# Binder Variants Against a YkuS Family Protein

The target is a YkuS family protein from a Bacillota bacterium.

Target sequence: MHQAKVAVDENLTPVRSLLEQVGYQVVPISELHSADCVVVTGGADNVMGMQTTHTKATIIATPGMTAEEVVALVEDRLR

Starting antibody Fv, HC then LC, each chain numbered sequentially: VH: QVQLQESGPGLVEPSGTLSLTCAVSGGSISNTELWTWVRQTPGTGLEWIGEIFSRSYRNYNPSLKSRVTISVDKSKNQFSLKLSSVIAADTAAYYCARFDFDIWALAYWGQGTLVTVSS VL: DIQMTQSPSSLSASVGDRVSITCRASQNIDDDLNWYQQKPGKAPKLLINAASTLQSGVPSRVSGSGSGTDFTLTISSLQSEDFATYYCQQTLTPPLTFGQGTKVEIK

Co-folded model of the target and the binder:
């Protein structure tokens, strides 16, 4: 059974909980190199939703987003 | 354009602490890249020391893990390396670098600084 | 740890030669393999990411191929500026290990 792996910043507890609830494998940020998607807290000067040229990981930065908005982006990126 | 520059003492006594700082210019230290230290010797070649990402993530080479600390000072736009209990084998050129998520590679490197552990 | 073994450790070549450098991973790393060039006294310079994606400003005579465990860097017609040491690096699993390097020297 393959399950998409999402590495999530430790301080994003609501996001981690919701991702698990909808069926993703949530892993600590220490596994970011092998994750399918990485979710982090973004700063004011970070690029939001930056598309990677690397085929295995997508960065989602979360400043001002609800957990539901973040999960929707993860679902969109991982379809 | 982002530039990285290492600084710190070039000579460290055995059993002391190697301490280096990487100044970042032309951009800000952000939590969407991995801020990285690498070292190089003729005997060991290039060796990844570790990386720092966000406030909670630090990942170190297991061979050095007990002696290494990497930290960020966002107010100074700098990140740093401390390597404790140094020995002669820690003599190397030390590089700071930025691992860019968009290409999954060490895209930017400092010029490197030689640190010698006197024996 | 994933070991990266480059072959050869060094080679001598003339301008215009085609050279190939291989890099073997001790386990599958998909396409998470980068190539760097380093000249004496300088930091490594990224040439190729994701096994085959050429970085901006890198001449088209440089190419990368492979996936899984076996990777090749090829310079199709060696130029004087290509005499350097080349390193591969895997980026799938920390520690992010490098190959031991391949020195390309003037014959």
């Amino acid at each position: 059974m393959h399950q998409a792996k999402v590495a999530v910043d430790e301080n994003l507890t609501p996001v981690r909980s919701l991702l698990e609830q909808v069926g993703y494998q949530v892993v600590p940020i220490s596994e970011l190199h092998s994750a399918d998607c990485v979710v982090v807290t973004g700063g004011a000067d970070n690029v939001m939703g930056m598309q990677t040229t690397h085929t295995k990981a997508t960065i989602i930065a979360t400043p001002g987003m609800t957990a539901e908005e973040v999960v929707a982006l993860v679902e969109d990126r991982l379809r | 354009q982002v530039q990285l520059q290492e600084s710190g003492p070039g000579l460290v006594e055995p059993s002391g602490t190697l301490s280096l700082t990487c100044a970042v210019s032309g951009g800000s230290i952000s939590n969407t890249e991995l801020w990285t230290w690498v070292r190089q010797t003729p005997g060991t070649g290039l060796e990844w020391i570790g990386e720092i990402f966000s406030r909670s993530y630090r990942n170190y080479n297991p061979s050095l893990k007990s002696r290494v600390t990497i930290s960020v000072d966002k107010s100074k736009n700098q990140f740093s390396l401390k390597l404790s209990s140094v020995i002669a084998a820690d003599t190397a050129a030390y590089y700071c670098a930025r691992f860019d998520f968009d290409i999954w590679a060490l895209a930017y490197w400092g010029q490197g600084t030689l640190v010698t552990v006197s024996s | 740890d994933i070991q990266m073994t480059q072959s050869p450790s060094s080679l001598s070549a003339s301008v215009g030669d085609r050279v190939s450098i291989t890099c073997r991973a001790s386990q599958n790393i998909d396409d998470d393999l980068n190539w760097y060039q380093q000249k004496p006294g300088k930091a490594p310079k990224l040439l190729i990411n994701a096994a085959s994606t050429l970085q901006s400003g890198v001449p088209s005579r440089v190419s990368g191929s492979g996936s899984g465990t076996d990777f090749t860097l090829t310079i199709s017609s060696l130029q004087s500026e290509d005499f350097a040491t080349y390193y591969c690096q895997q980026t799938l699993t920390p520690p992010l290990t490098f190959g031991q390097g391949t020195k390309v020297e003037i014959k």

Every structure and every outcome described here is computed by a model; none has been measured in an experiment.

## HC T32Q

What happens when Thr32, in the first CDR loop of HC, becomes the longer, more polar Gln?

Prediction: this variant ranks level with the template, which stays as it is. In the template, HC Thr32 packs against target Asn46. Gln32 instead reaches the strand residues Val40 and Thr41 of the target, and its side chain hydrogen-bonds to the backbone of Thr41. The pose shifts as well, and HC Phe101 trades target Ile59 for Thr58. Old contacts are exchanged for new ones, which may be why the score hardly moves.

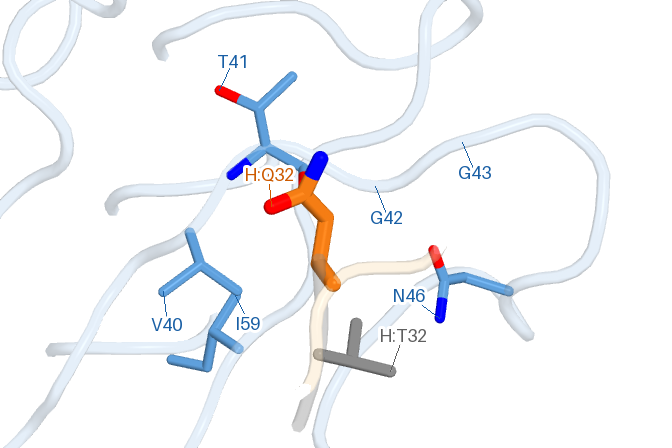
HC T32Q, with the old side chain in gray, the new one in orange and target residues, including Val40, Thr41 and Asn46, in blue. Each close-up shows one of several predicted models, with close polar atoms joined by dashes; the text follows the consensus of the predictions, so the two can differ.

## HC L34Y with HC F53L

Now two HC mutations arrive together: Leu34 in CDR-H1 becomes the bulkier, aromatic Tyr, and Phe53 in CDR-H2 becomes the smaller Leu. How does the pair fare?

Prediction: the variant is inferior by the score, and the template is kept. There, HC Leu34 packs on target Leu32, while HC Phe53 covers target Ile29, Leu32 and Val40. For the variant, the model gives no pose it trusts, so the contacts cannot say what goes wrong. Nor can the blame be divided between the two mutations.

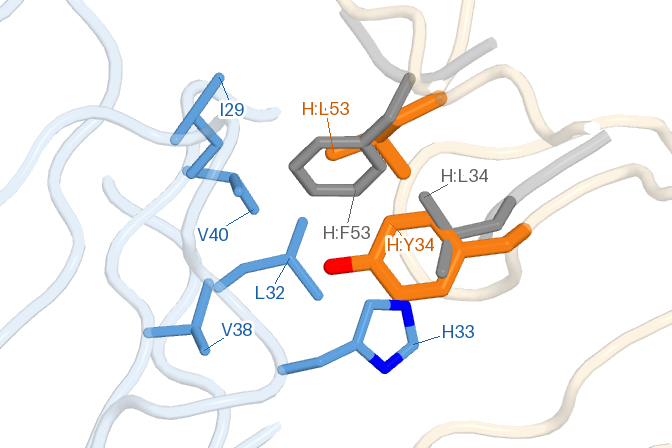
HC L34Y and HC F53L, drawn with target Ile29, Leu32, His33, Val38 and Val40.

## LC T91K

Turn to LC. Can Thr91, in CDR-L3, be replaced by a long, positively charged Lys?

Prediction: binding is neither boosted nor diminished to any clear degree, and the template stands. The backbone of LC Thr91 hydrogen-bonds to target His33. Lys91 loses that bond and only grazes His33, His54 and Lys56. The pose shifts, and HC Phe99 lets go of His33, yet HC Thr32 and HC Phe101 both pick up packing on target Val40. Gains on the HC side plausibly offset the losses around His33.

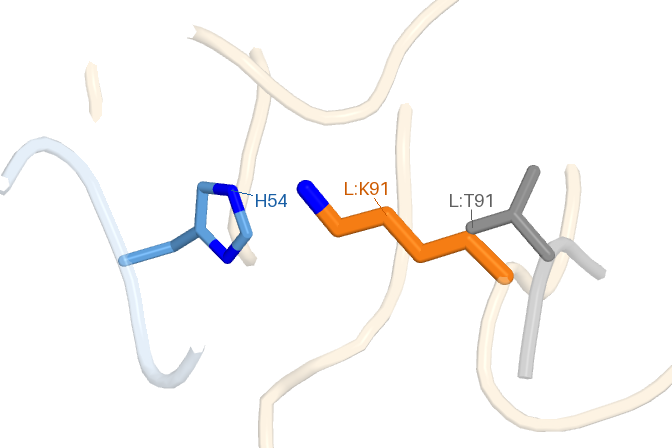
LC T91K, drawn with target His54.

## HC E51Q

Glu and Gln have nearly the same shape, but only Glu carries a negative charge. Does that matter at HC position 51, in CDR-H2?

Prediction: yes, as this variant is inferior by the score and the template does not change. HC Glu51 both hydrogen-bonds to and packs on target His33, a helix residue. With Gln51 the model finds no reliable pose, so there are no new contacts to compare. Since charge is the main difference, a likely inference is that the acid suits His33 better than a neutral amide does.

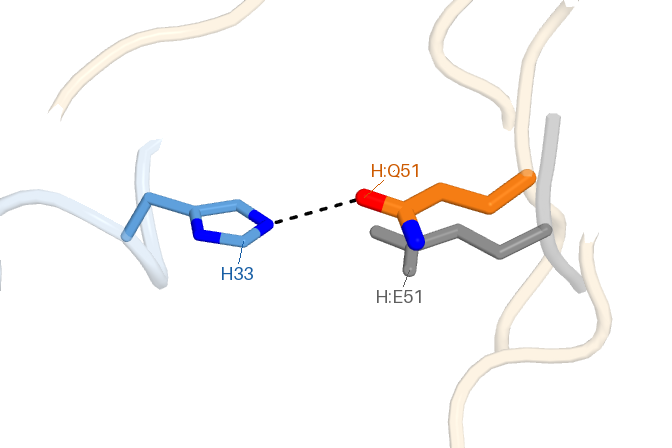
HC E51Q, drawn with target His33.

## HC E51M with LC L92F

Suppose HC Glu51 becomes Met, uncharged and nonpolar, while LC Leu92 in CDR-L3 becomes the larger, aromatic Phe. What does the score say?

Prediction: together these mutations are expected to diminish binding, so neither is carried forward. In the template, HC Glu51 holds target His33 and LC Leu92 packs on target Ser34, its neighbor in the helix. Again no dependable pose emerges. Met cannot supply the charge or the hydrogen bond of Glu, which agrees with the E51Q result, but the part played by L92F stays unknown.

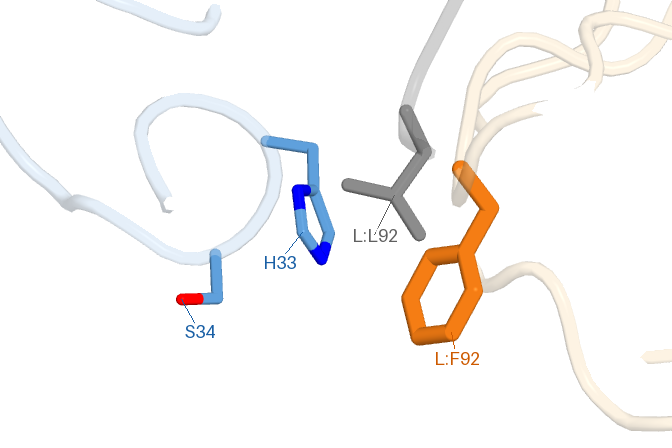
LC L92F, drawn with target His33 and Ser34.

## HC T32I with HC F53L

HC position 32 comes up again, this time with a nonpolar, branched Ile, and F53L returns as its partner. Does the new pairing behave differently?

Prediction: it is superior by the score, and by a large margin, so both mutations enter the template. Ile32 keeps the packing on target Asn46 that Thr32 had and adds Val40 and Ile60, two nonpolar strand residues. Leu53 has a looser hold than Phe53, only brushing Ile29 and Val40. The pose shifts, the HC Ser30 backbone hydrogen-bonds to Asn46, and HC Glu33 hydrogen-bonds to Gln51. A nonpolar side chain at 32 plausibly suits its nonpolar neighbors, though the pair is never split to prove it.

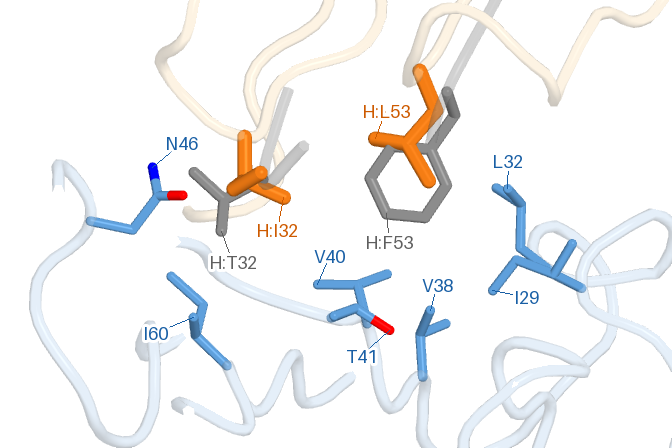
HC T32I and HC F53L, drawn with target Ile29, Val40, Asn46 and Ile60 among others.

## HC D102N with HC W104G

Two CDR-H3 residues change next. Asp102 loses its charge as Asn, and Trp104 loses its whole side chain as Gly. What follows?

Prediction: the variant is predicted to diminish binding, and the template holds. Position 102 grazes the target's Thr52 and Thr53 before and after. The contrast is at 104, where Trp packs on target Leu32, His33 and Lys56 while Gly has no steady contact. HC Phe101 gains Leu32, but the hydrogen bonds from HC Glu33 to Gln51 and from the LC Thr91 backbone to His33 disappear. Losing a large aromatic surface is a reasonable explanation, though D102N is not tested alone.

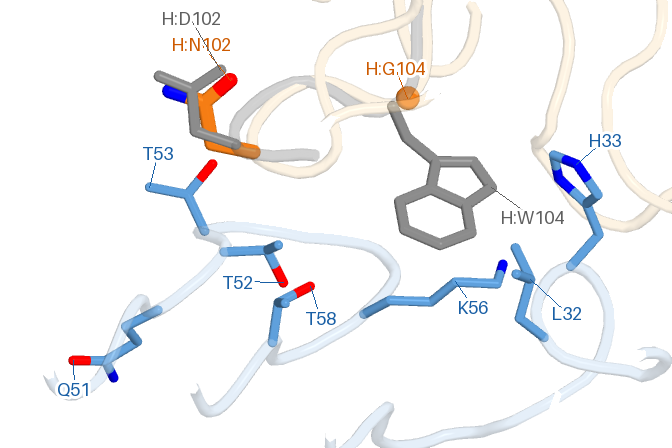
HC D102N and HC W104G, drawn with target Leu32, His33, Thr53 and Lys56 among others.

## HC L53D with LC D31W

What if a charge is placed at HC position 53, Leu to Asp, while LC Asp31 in CDR-L1 gives up its own charge to become Trp?

Prediction: by the score this is far inferior, and the template remains. HC Leu53 lightly touches target Ile29 and Val40, and Asp53 keeps no steady contact at all. LC Trp31 does better on paper, packing on target Thr55 where Asp31 only brushed it. Meanwhile HC Ser30, Ile32 and Glu33 lose contacts with Asn46 and Gln51. An acid is a poor match for nonpolar Ile29 and Val40, but the two mutations cannot be separated.

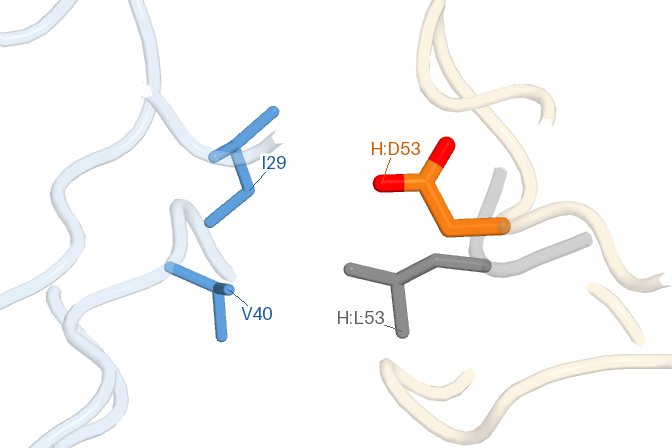
HC L53D, drawn with target Ile29 and Val40.

## HC I32Y

Does HC position 32 want Ile in particular, or will an aromatic Tyr serve?

Prediction: the two come out about even, and the template retains Ile32. Tyr32 still packs on target Asn46 and Ile60, but it swaps Val40 for Met50. The HC Asn31 side chain gains a hydrogen bond to the backbone of Thr41, whereas HC Ser30 and HC Glu33 lose theirs to Asn46 and Gln51. Both side chains can pack on nonpolar residues here, which may explain the near tie.

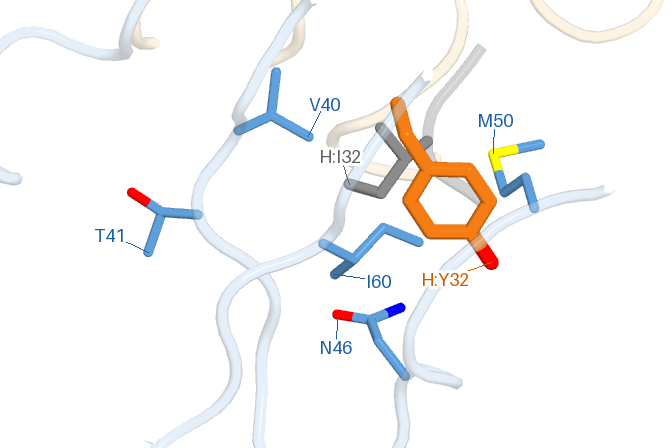
HC I32Y, drawn with target Val40, Asn46, Met50 and Ile60 among others.

## HC L34A with LC P94V

Consider trimming one residue on each chain: HC Leu34 to Ala, and LC Pro94, in CDR-L3, to Val. Are these small changes tolerated?

Prediction: no, binding is predicted to diminish strongly, and the template is unchanged. HC Leu34 packs on target Leu32, but Ala34 has no steady contact. LC Pro94 packs on target His33, while Val94 merely skims it and Ser30. The pose shifts, and HC Tyr57 and LC Leu92 lose packing on Leu32 and Ser34. Ala is probably too small to fill the place of Leu34, though P94V may share the blame.

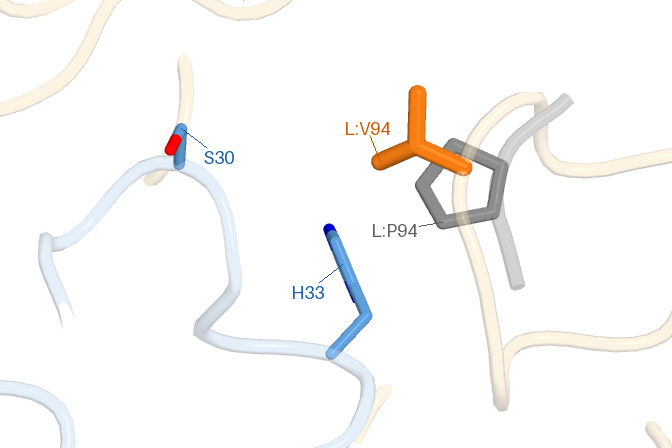
LC P94V, drawn with target Ser30 and His33.

## HC Y57F with HC F101G

Here Tyr57 in CDR-H2 loses only its hydroxyl, while Phe101 in CDR-H3 loses its entire ring. How does the score respond?

Prediction: the variant is inferior, and neither mutation is kept. Phe57 packs on the same target residues as Tyr57: Ile29, Ser30 and Leu32. Gly101, by contrast, gives up firm packing on Thr58 for faint touches nearby. The pose shifts, and HC Ile32 exchanges Asn46 and Ile60 for Ile59. The contacts point toward the missing ring at 101, but only as an inference, because the two mutations are scored together.

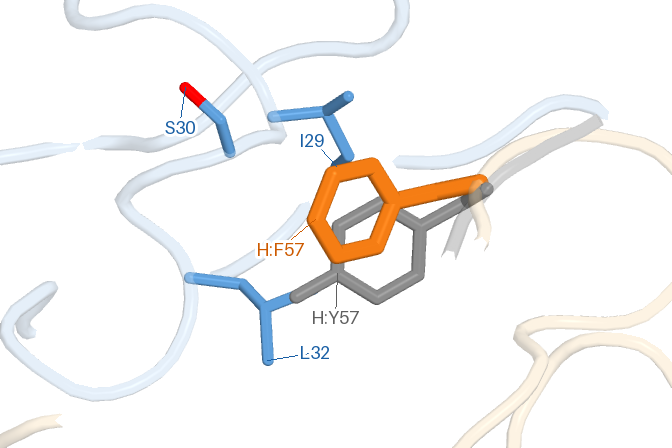
HC Y57F, drawn with target Ile29, Ser30 and Leu32.

## HC F101H with LC L92S

Would a smaller, more polar ring work at HC position 101, with LC Leu92 also made polar as Ser?

Prediction: this variant is far inferior by the score, leaving the template alone. His101 still packs on target Thr58, just as Phe101 does. LC Ser92 only skims His33 and Ser34, where Leu92 packs on Ser34. HC Ser30 and HC Glu33 also lose their hydrogen bonds to Asn46 and Gln51. Both mutations add polarity to packing positions, which may contribute, but the listed contacts seem modest beside so large a drop.

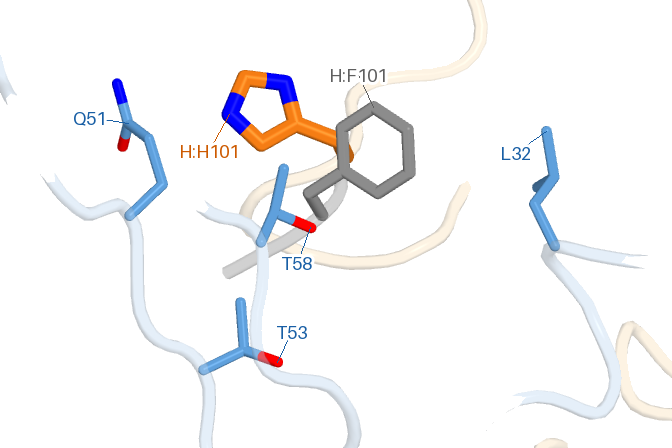
HC F101H, drawn with target Leu32, Gln51, Thr53 and Thr58.

## HC N31K with LC P94R

What do two added positive charges do, one at HC Asn31 in CDR-H1 and one at LC Pro94?

Prediction: they are expected to diminish binding greatly, and the template passes through untouched. There, HC Asn31 makes only slight contact with target Asn46, while LC Pro94 packs on target His33. The model settles on no convincing pose for the variant, so the contacts offer no explanation, and the share of each mutation is unknown.

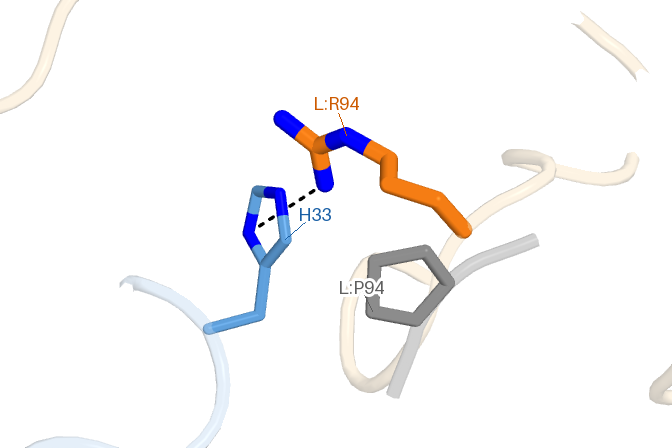
LC P94R, drawn with target His33.

## HC Y57K

Tyr57 is now tested by itself. Can a flexible, charged Lys take over from the aromatic ring?

Prediction: it falls short, inferior by the score, and Tyr57 stays in the template. Lys57 does form a salt bridge with target Glu10, and HC Trp104 gains packing on His54. However, Lys57 packs only on Ile29, giving up Ser30 and Leu32. The likely lesson is that one new charge pair does not repay the lost aromatic packing.

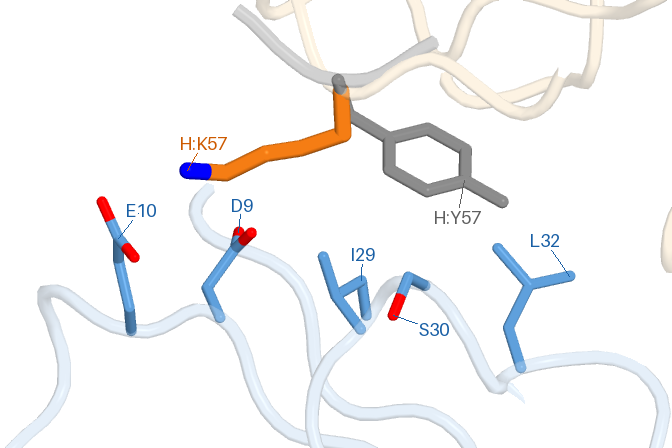
HC Y57K, drawn with target Glu10, Ile29, Ser30 and Leu32 among others.

## LC A50E

Next comes CDR-L2, where small, nonpolar Ala50 becomes the longer, acidic Glu. What does the extra reach bring?

Prediction: this single mutation is predicted to boost binding by a large step, and Glu50 joins the template. LC Ala50 packs on target His54. Glu50 instead hydrogen-bonds to Thr53 and Thr55 and packs on Thr53, and HC Phe101 adds packing on Gln51. A polar side chain fits this threonine-rich stretch, a plausible source of the gain.

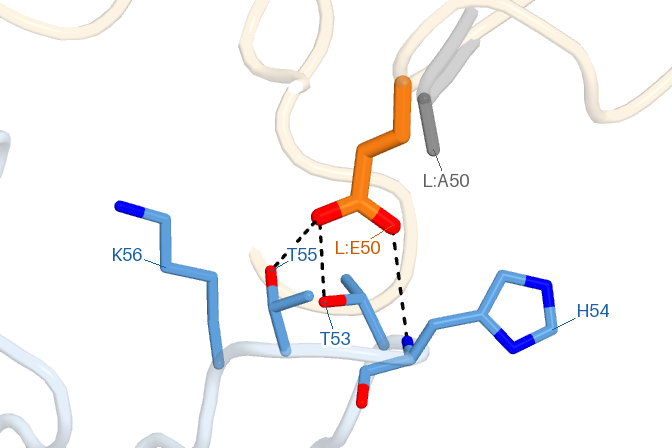
LC A50E, drawn with target Thr53, His54, Thr55 and Lys56.

## HC E33Q with HC I103V

Two gentle HC mutations are combined: Glu33 in CDR-H1 becomes neutral Gln, and Ile103 in CDR-H3 becomes the slightly smaller Val. Is the difference noticeable?

Prediction: it is, with the variant superior by the score, so both mutations are carried forward. Yet the direct contacts scarcely change. Gln33 keeps the hydrogen bond to target Gln51, and Val103 brushes Thr53 as Ile103 did. The one listed gain is a hydrogen bond from the HC Ile32 backbone to Gln51. That may help, but the contacts do not fully account for the improvement or show which mutation matters.

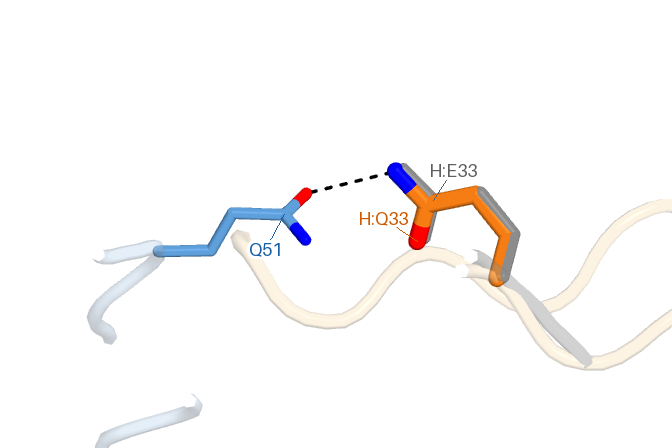
HC E33Q, drawn with target Gln51.

## HC F101L with LC E50T

Finally, HC Phe101 becomes Leu, nonpolar but without a ring, and LC Glu50 becomes the shorter, uncharged Thr. Does the interface absorb both?

Prediction: it does not; the variant is far inferior, and the template stands. Leu101 keeps target Thr58 but loses Gln51. Thr50 packs on His54 and gives up the hydrogen bonds Glu50 makes to Thr53, Thr55 and the backbone of His54. HC Ser30 also lets go of Asp45. Losing the polar reach of Glu50 fits the A50E result, though F101L may weigh in too.

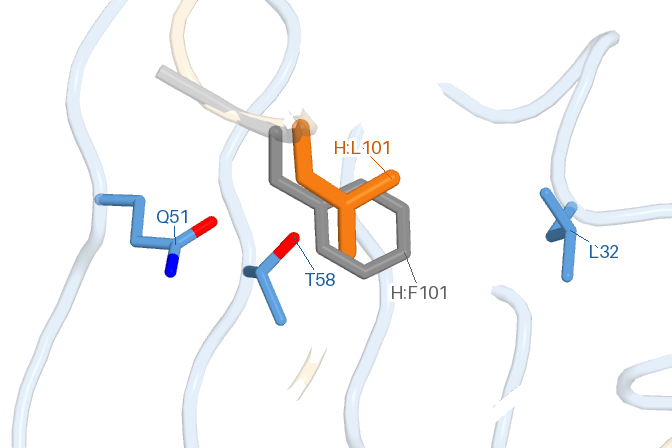
HC F101L, drawn with target Leu32, Gln51 and Thr58.

## The final design

The best design overall is the template as it now stands, carrying HC T32I, E33Q, F53L and I103V and LC A50E. By the score it is far superior to the starting design, and its modelled interface is confident.

Final sequence, HC then LC: VH: QVQLQESGPGLVEPSGTLSLTCAVSGGSISNIQLWTWVRQTPGTGLEWIGEILSRSYRNYNPSLKSRVTISVDKSKNQFSLKLSSVIAADTAAYYCARFDFDVWALAYWGQGTLVTVSS VL: DIQMTQSPSSLSASVGDRVSITCRASQNIDDDLNWYQQKPGKAPKLLINEASTLQSGVPSRVSGSGSGTDFTLTISSLQSEDFATYYCQQTLTPPLTFGQGTKVEIK

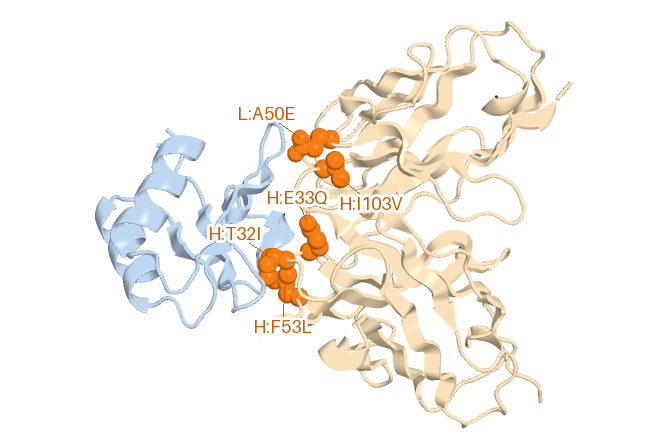
The whole final complex, with the target in pale blue, the binder in pale orange, and side chains that differ from the start as orange spheres.

## What this target wants from a binder

The predictions favor an acid at HC 51, facing target His33: neutral Gln is inferior alone, and Met is inferior in a pair. They also favor an aromatic ring at HC 57, over target Ile29, Ser30 and Leu32, where Lys falls short despite its salt bridge.

At HC 32, beside Val40, Asn46 and Ile60, Ile and Tyr score alike, while Thr and Gln tie in the original setting. The large gain with Ile came alongside F53L, so its own share is uncertain. HC 53 accepts Leu in the final design, and Asp there belongs to a far inferior pair.

At LC 50, Glu is clearly preferred to Ala, reaching the target's Thr53 and Thr55. HC 33 does well with a side chain that hydrogen-bonds to Gln51, as both Glu and Gln do.

Other advice is more tentative, because the mutations came in pairs. Keeping Leu at HC 34, Phe at HC 101, Trp at HC 104, and Leu and Pro at LC 92 and 94 looks prudent, since every replacement tried belongs to an inferior variant. LC 91 appears more tolerant. What the predictions warn against, overall, is removing the acid at HC 51, the ring at HC 57 or, less certainly, the bulk that packs around the target's Leu32 and His33.